# Nanobody mutants against small ubiquitin-related modifier 2-like

Target, small ubiquitin-related modifier 2-like from Oleaceae: MAVNSNGKRPLEMPIDHPKIKLCIKTQDGDEVYYRVRRDRKIHSLLMAYCKEKNFEYEVMRFVYDGRRLDVKKTPDEIGMEDEDSIDAFTHGSGGGYLTMTLG

Starting nanobody, numbered sequentially: QVQLVESGGGLVQAGGSLRLSCAVSGRTDDVYLTGWFRQAPGKEREFVATIRTIKGTTLYADSVKGRFTISRDTAKNMVFLQMNSLKIEDTALYYCAVSKNGSLLRVYLAEKYSYWGQGTQVTVSS

Modelled complex:
């Protein structure tokens, strides 16, 4: 069992695994795996994915746990864990539900 | 913009229980942590507990561990604080607060939380 070594309130998660493995999946079953730092913005992963697949980033939509990803957040800020999946869609595809603006 | 409304405060005898509720509305897809803080007269606001919206991970202040339980109902955008074995020193104005940053670093710091409710009073009598 790991404990906070200084005896102060352990209000923080232990950070002994700075990278996590994330999967990006399309609805046709294509899966690509990345090891990413928990403290780096997810945008860099999404850009790397788009370059690898020769997709235009601007037409892509990325969803995690039913929420459209805020690309300026890190995996840690979003609450992602090792082995988690991100769903990738082209804009207007028959992909999943996304957060609606009822304007 | 996120709005928070606390409820469930009141007067209770020491050893008793209360359940606080926090209703979260507005741009709730921007919310990654919901936490409870409390402030007794003449004291600084102090962290009580926090919960991650997506994974449900919880953290507690040492002073409330084992007595308080934070929980959530994601479908209703509500967060609860079940307070058991209440002590006189738990008397305070309880606030819920939300963060757009779901990291569990520095969750005890008030500046991590972007939106705050108006508070609900909990008074524990002997």
């Amino acid at each position: 069992m790991a404990v906070n070594s200084n005896g102060k309130r352990p209000l923080e998660m232990p950070i002994d695994h700075p990278k996590i493995k994330l999967c990006i999946k399309t609805q046709d079953g294509d899966e690509v795996y990345y090891r990413v730092r928990r403290d780096r913005k997810i945008h860099s992963l999404l850009m790397a994915y788009c370059k690898e697949k020769n997709f235009e980033y601007e037409v892509m939509r990325f969803v995690y746990d039913g929420r459209r990803l805020d690309v300026k957040k890190t995996p840690d800020e979003i609450g992602m864990e090792d082995e988690d999946s991100i769903d990738a869609f082209t804009h207007g595809s028959g992909g999943g539900y996304l957060t609606m603006t009822l304007g | 913009q996120v709005q928070l409304v606390e409820s469930g405060g009141g007067l209770v005898q020491a050893g008793g229980s209360l359940r606080l509720s926090c209703a979260v509305s507005g741009r709730t897809d921007d919310v990654y942590l919901t936490g409870w803080f409390r402030q007794a007269p003449g004291k600084e606001r102090e962290f009580v507990a926090t919960i991650r919206t997506i994974k449900g991970t919880t953290l507690y202040a040492d002073s409330v561990k084992g007595r308080f339980t934070i929980s959530r109902d994601t479908a209703k955008n509500m967060v609860f604080l079940q307070m058991n074995s209440l002590k006189i020193e738990d008397t305070a104005l309880y606030y819920c607060a939300v963060s757009k940053n779901g990291s569990l670093l520095r969750v005890y710091l008030a500046e991590k939380y972007s939106y705050w409710g108006q508070g609900t009073q909990v008074t524990v009598s002997s």

All structures and binding effects here are computational predictions, not experimental measurements.

## Ile54→Val, Asn101→Tyr

Binder Ile54 (CDR2) and Asn101 (CDR3) have no assignable contacts, since the starting design has no reliable pose. Predicted verdict for this mutant: an impaired binder. It also lacks a dependable pose, so contacts cannot explain the drop.

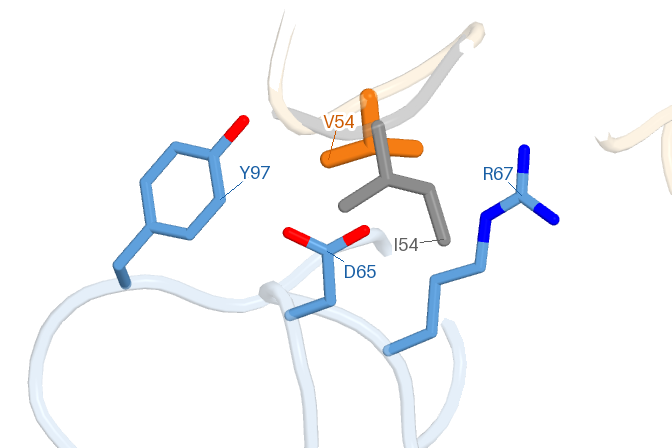
Ile54→Val near target Asp65, Arg67 and Tyr97, with the old binder overlaid on the new pose (old side chain gray, new orange, target residues blue). Each close-up shows one of several predicted models, with close polar atoms joined by dashes; the text counts only contacts that most of the models share.

## Leu59→Phe, Val107→Ile

Binder Leu59 (CDR2) and Val107 (CDR3), likewise without known partners, both grow larger. Predicted affinity is seemingly lower than that of the starting design, which remains the running best. Placement stays uncertain, leaving the cause open.

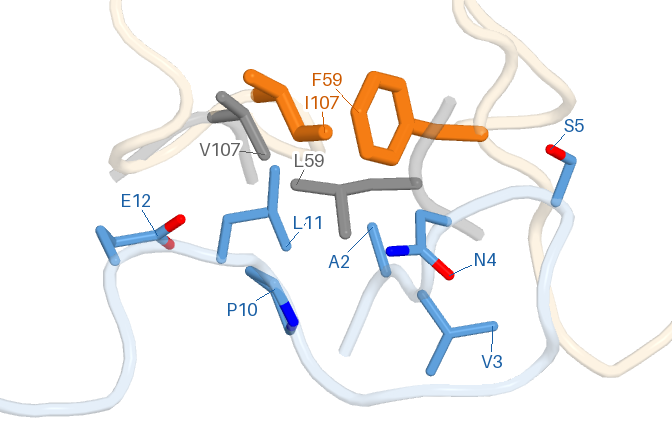
Leu59→Phe and Val107→Ile, with target Ala2 to Ser5 and Pro10 to Glu12.

## Arg52→Lys, Ile54→Leu

Two conservative mutations change CDR2 residues with no established contacts. Carrying both, the binder is predicted to bind better and becomes the running best.

A pose emerges: Lys52 forms a salt bridge with target Glu81, rests on Gly79 and hydrogen-bonds to its backbone. Leu54 lies against target Tyr64, Asp65 and Arg67. Lysine's compact charged tip, leucine's branching farther from the backbone, or both may improve the fit.

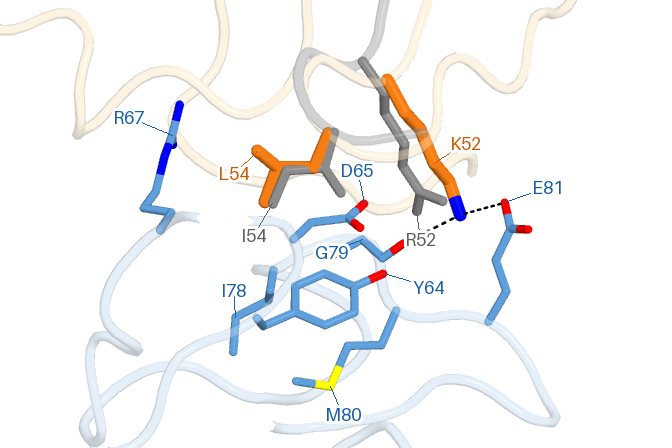
Arg52→Lys and Ile54→Leu, with target Tyr64, Asp65, Arg67, Gly79 and Glu81.

## Lys55→Arg, Asn101→Arg

Binder Lys55 (CDR2) touches target Glu81 and forms a salt bridge with Asp84, while Asn101 meets target Glu77. The prediction places this mutant below the running best. The pose becomes uncertain, suggesting that positive charge alone does not satisfy these acidic residues.

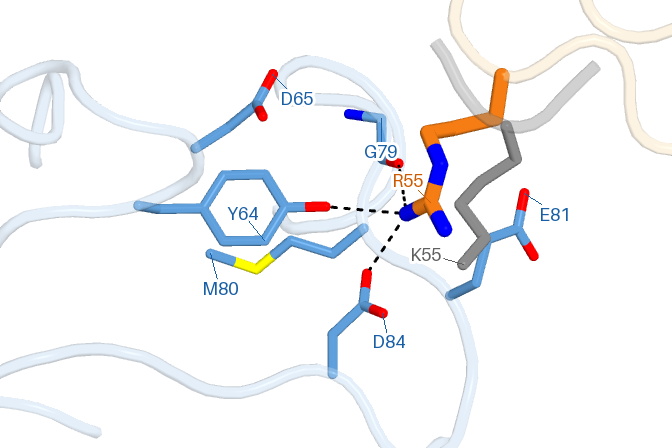
Lys55→Arg, with target Glu81 and Asp84.

## Lys100→Thr, Leu105→Glu

In CDR3, the backbone of Lys100 hydrogen-bonds to target Lys73, and Leu105 contacts target Met13. With both mutations in place, modelled binding is far better, and they are carried forward.

The pose shifts, and Thr100 keeps the backbone bond. Removing a positive charge near target Lys73 may relieve repulsion. Glu105, however, sits near the similarly charged target Asp76, so its contacts do not explain the gain.

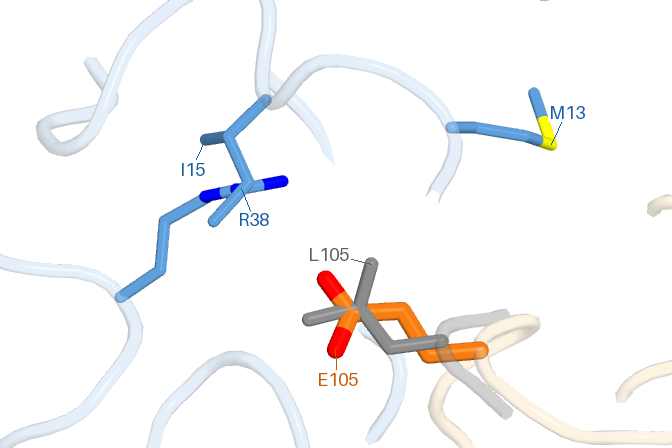
Leu105→Glu, with target Met13, Ile15 and Arg38.

## Lys55→Phe, Asn101→Arg

Binder Lys55 pairs with target Asp84, and Asn101 rests on target Glu77. Predicted verdict: a greatly impaired binder. No reliable pose remains. Phenylalanine cannot form the salt bridge, though Arg101 may share the blame.

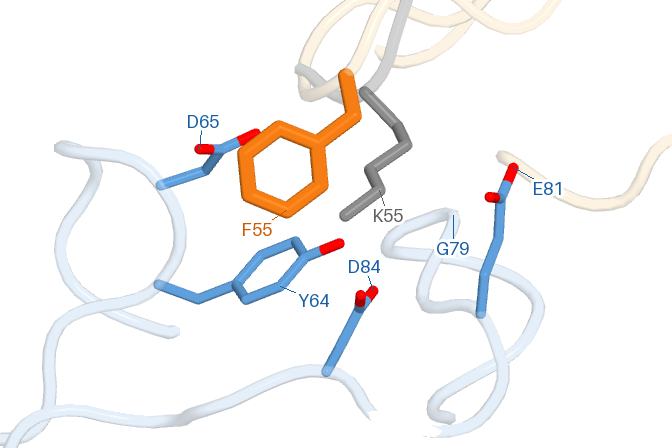
Lys55→Phe overlaid on the earlier pose, with target Glu81 and Asp84.

## Thr53→Glu, Thr100→Lys

Binder Thr53 (CDR2) grazes target Arg67, and Thr100 bonds through its backbone to target Lys73. Computed affinity is lower than that of the running best. Both contacts persist, but the pose moves and binder Tyr32 leaves target Arg67. Restoring positive charge near Lys73 may contribute.

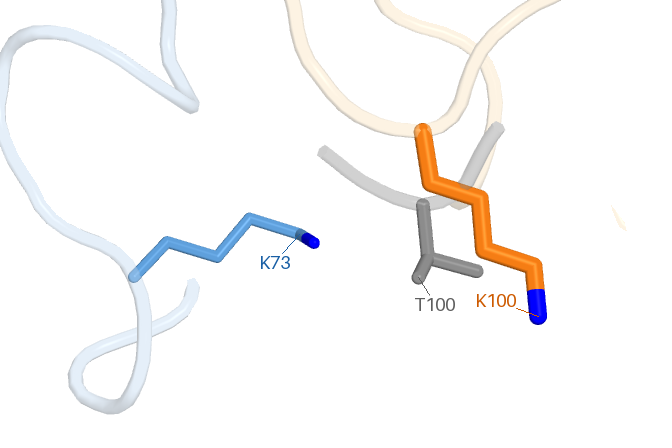
Thr100→Lys, with target Lys73.

## Val31→Ile, Leu54→Val

The backbone of binder Val31 (CDR1) hydrogen-bonds to target Arg67, and Leu54 sits against target Tyr64 and Arg67. Carrying these mutations, the binder is expected to bind far worse than the running best.

Those contacts survive, and Val54 adds target Asp65. However, binder Tyr32 loses Arg67, and binder Asp30 approaches the negative target Asp70. The shorter valine may alter how neighbouring loops settle.

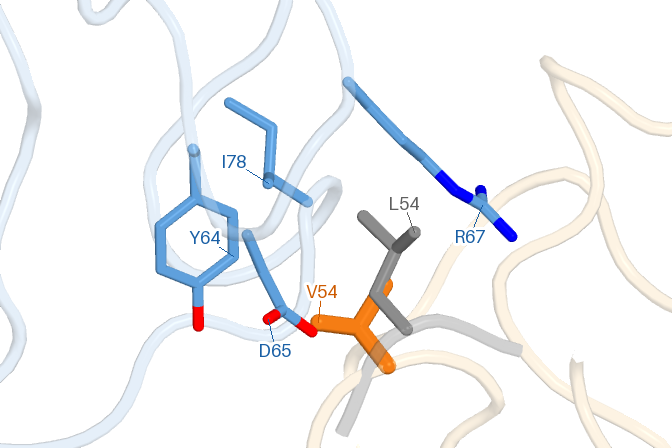
Leu54→Val, with target Tyr64, Asp65 and Arg67.

## Tyr32→Phe, Leu54→Ile

Binder Tyr32 (CDR1) lies against target Arg67, Lys73 and Ile78, sharing Arg67 with Leu54. Modelling places this mutant far below the running best. It has no settled pose, suggesting that the tyrosine hydroxyl, leucine's shape or both matter.

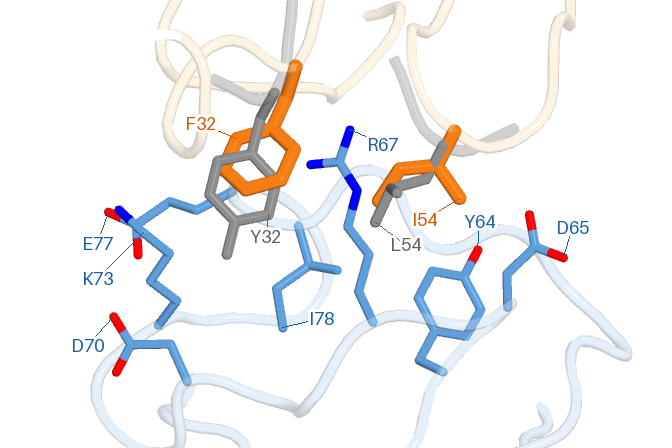
Tyr32→Phe and Leu54→Ile, with target Tyr64, Arg67, Lys73 and Ile78.

## Tyr32→Ser, Leu54→Tyr, Thr57→Asp

Binder Tyr32 and Leu54 both contact target Arg67, while Thr57 (CDR2) hydrogen-bonds to target Glu81. With all three replaced, predicted binding is far worse. The pose is unresolved, plausibly because serine removes packing, tyrosine crowds position 54 or aspartate repels Glu81.

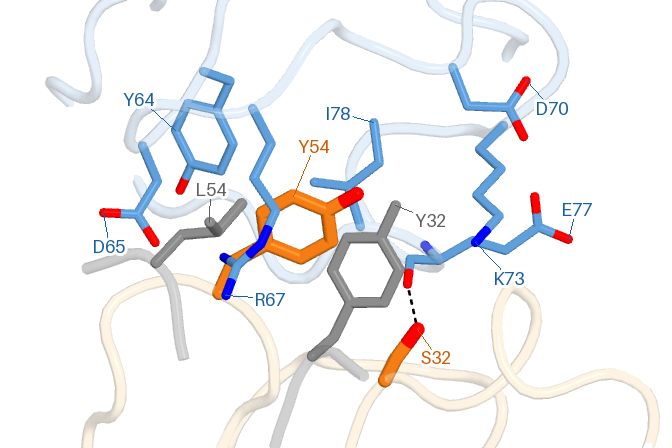
Tyr32→Ser and Leu54→Tyr, with target Tyr64, Arg67, Lys73 and Ile78.

## Lys55→Asn, Asn101→Tyr

Binder Lys55 reaches target Glu81 and Asp84, and Asn101 touches target Glu77. Computed verdict: a much poorer binder. It cannot be placed reliably, perhaps owing to lost charge at 55 or added bulk at 101.

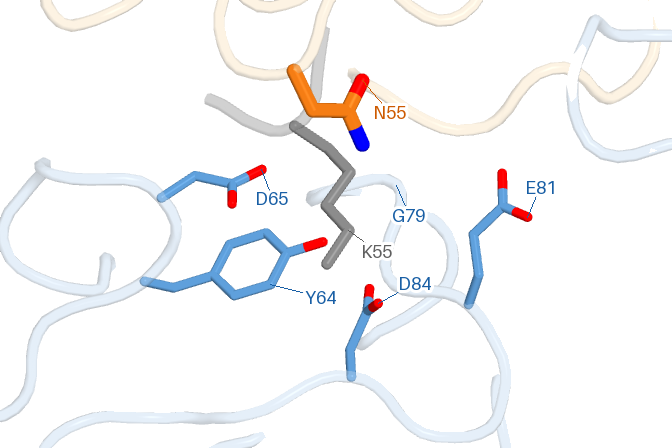
Lys55→Asn, with target Glu81 and Asp84.

## Tyr32→Thr, Thr57→Ile, Tyr108→Ser

Binder Tyr32 contacts target Arg67, Lys73 and Ile78; Thr57 bonds to target Glu81; Tyr108 (CDR3) rests on target Leu11. Predicted affinity is far lower than that of the running best. No clear pose forms, probably reflecting the removal of two aromatic rings and a hydrogen-bonding hydroxyl.

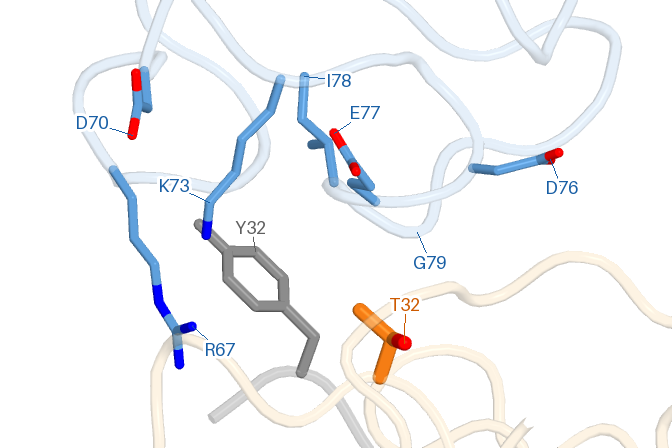
Tyr32→Thr, with target Arg67, Lys73 and Ile78.

## Leu54→Ile, Asn101→Gly

Binder Leu54 meets target Tyr64 and Arg67, and Asn101 meets target Glu77. Carrying this pair, the binder is predicted to bind far worse. Its placement becomes uncertain: isoleucine may fit poorly, or glycine may loosen CDR3.

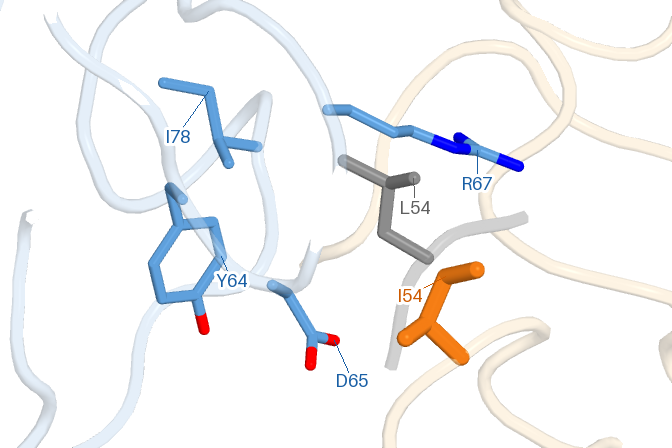
Leu54→Ile, with target Tyr64, Asp65 and Arg67.

## Val31→Ile, Thr53→Val, Ala110→Gln

Binder Val31 bonds through its backbone to target Arg67, which Thr53 only brushes. Ala110 (CDR3) has no lasting contact. The prediction places this mutant above the running best, which it replaces.

The mutated positions keep their contact patterns. Binder Asp30 gains a salt bridge with target Lys73, which may outweigh its new proximity to target Asp70. No single mutation can be credited, but the result suggests that Val54 was the liability in the earlier Ile31 mutant.

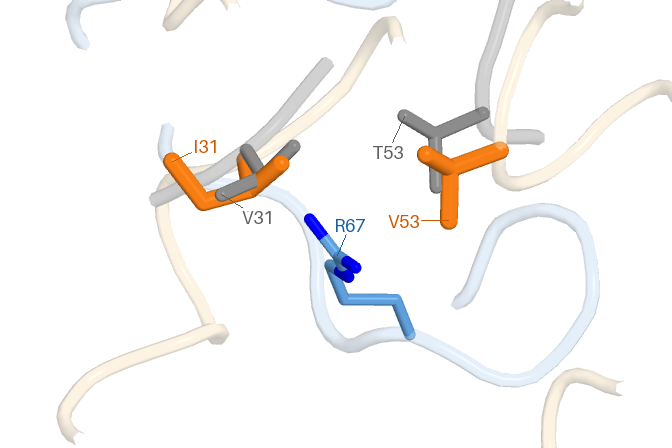
Val31→Ile and Thr53→Val, with target Arg67.

## Lys55→Ile, Glu105→Val

Binder Lys55 pairs with target Asp84, while Glu105 lies near the acidic target Glu12 and Asp76. With both made hydrophobic, modelled binding is far worse. There is no dependable pose, and losing the salt bridge may cost more than any relief of repulsion returns.

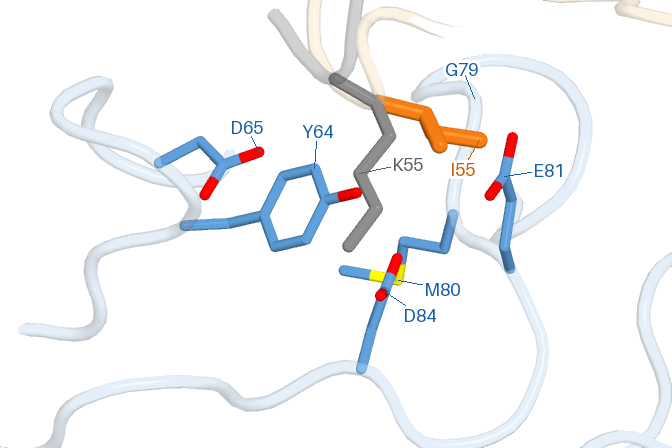
Lys55→Ile overlaid on the earlier pose, with target Glu81 and Asp84.

## Lys52→Arg, Leu54→Ile

Two starting residues return, replacing Lys52, which engages target Gly79 and Glu81, and Leu54, which touches target Tyr64 and Arg67. Predicted verdict: a severely impaired binder.

Arg52 keeps the Glu81 salt bridge, adds one with target Asp76 and moves its hydrogen bond from Gly79's backbone to Asp76's. Ile54 adds target Asp65. The Gly79 bond or leucine's shape may matter more than extra contacts.

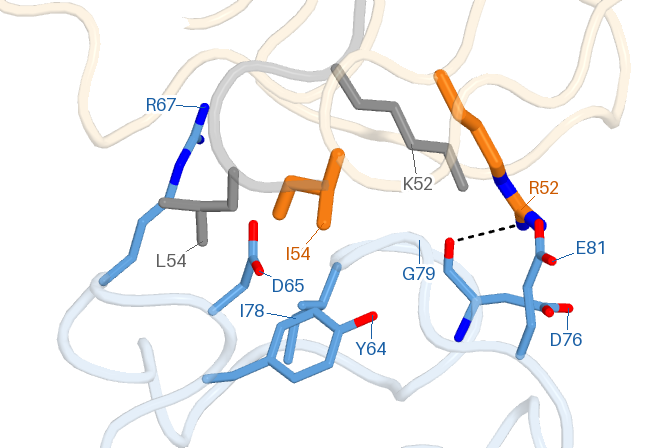
Lys52→Arg and Leu54→Ile, with target Tyr64, Arg67, Asp76, Gly79 and Glu81.

## Asp29→Asn, Leu54→Asn, Tyr108→Ala

The backbone of binder Asp29 (CDR1) bonds to target Arg67, Leu54 contacts target Tyr64 and Arg67, and Tyr108 covers target Leu11. Expected affinity is far below that of the running best. The pose is undefined, plausibly through lost hydrophobic packing at 54 and 108.

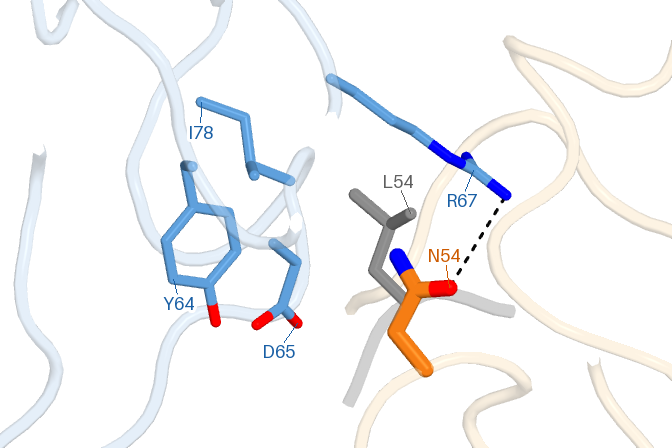
Leu54→Asn, with target Tyr64, Asp65 and Arg67.

## Lys55→Arg, Asn101→Thr, Leu109→Glu

Binder Lys55 contacts target Glu81 and Asp84, Asn101 touches target Glu77, and Leu109 (CDR3) has no consistent partner. Carrying these mutations, the binder is predicted to bind far worse.

Arg55 forms salt bridges with both Glu81 and Asp84 but stops packing against Asp84. Thr101 retains Glu77, and Glu109 stays unengaged. Binder Ser103 and Glu105 lose their packing and proximity, respectively, to target Asp76, hinting that CDR3 sits less snugly.

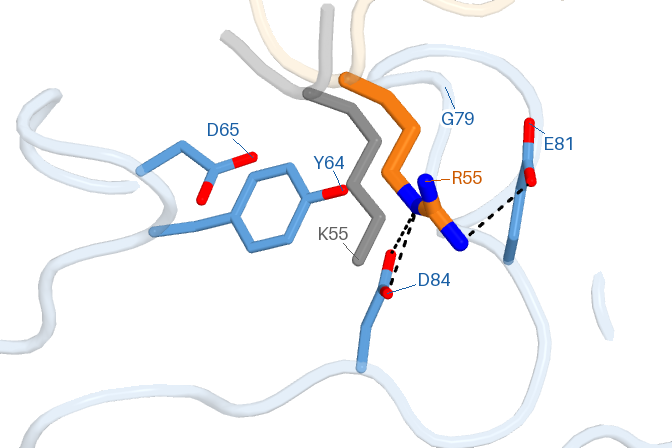
Lys55→Arg, with target Glu81 and Asp84.

## What the predictions favor

The overall best design is: QVQLVESGGGLVQAGGSLRLSCAVSGRTDDIYLTGWFRQAPGKEREFVATIKVLKGTTLYADSVKGRFTISRDTAKNMVFLQMNSLKIEDTALYYCAVSTNGSLERVYLQEKYSYWGQGTQVTVSS

It carries Val31→Ile, Arg52→Lys, Thr53→Val, Ile54→Leu, Lys100→Thr, Leu105→Glu and Ala110→Gln. Its predicted binding is far better than the starting design's, with moderate confidence in the interface.

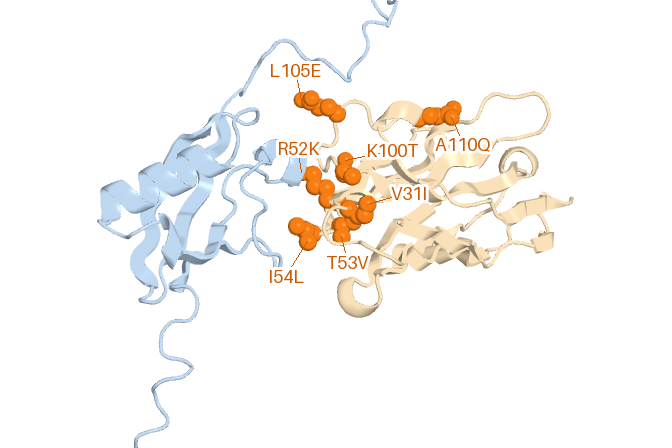
The final complex, with the target pale blue, the binder pale orange and side chains differing from the start as orange spheres.

Every mutant combines changes, so preferences at single positions are inferences. In CDR2, the predictions favor Lys52 against target Gly79 and Glu81, Leu54 against target Tyr64 and Arg67, Lys55 against target Asp84, and the Thr57 hydroxyl toward target Glu81.

In CDR1, they favor aromatic Tyr32 on target Arg67 and Ile78, acidic Asp30 beside target Lys73, and backbone bonds from positions 29 and 31 to Arg67. In CDR3, they favor neutral Thr100 and Asn101, backbone bonds from Gly102 and Ser103 to target Glu77 and Asp76, and Tyr108 on target Leu11.

They disfavor replacing binder Leu54, even with isoleucine, removing the charge at 55, shrinking Tyr32 or Tyr108, and putting bulky residues at 101. Arginine at 52 or 55 also appears only in poorer designs, even where it adds a salt bridge.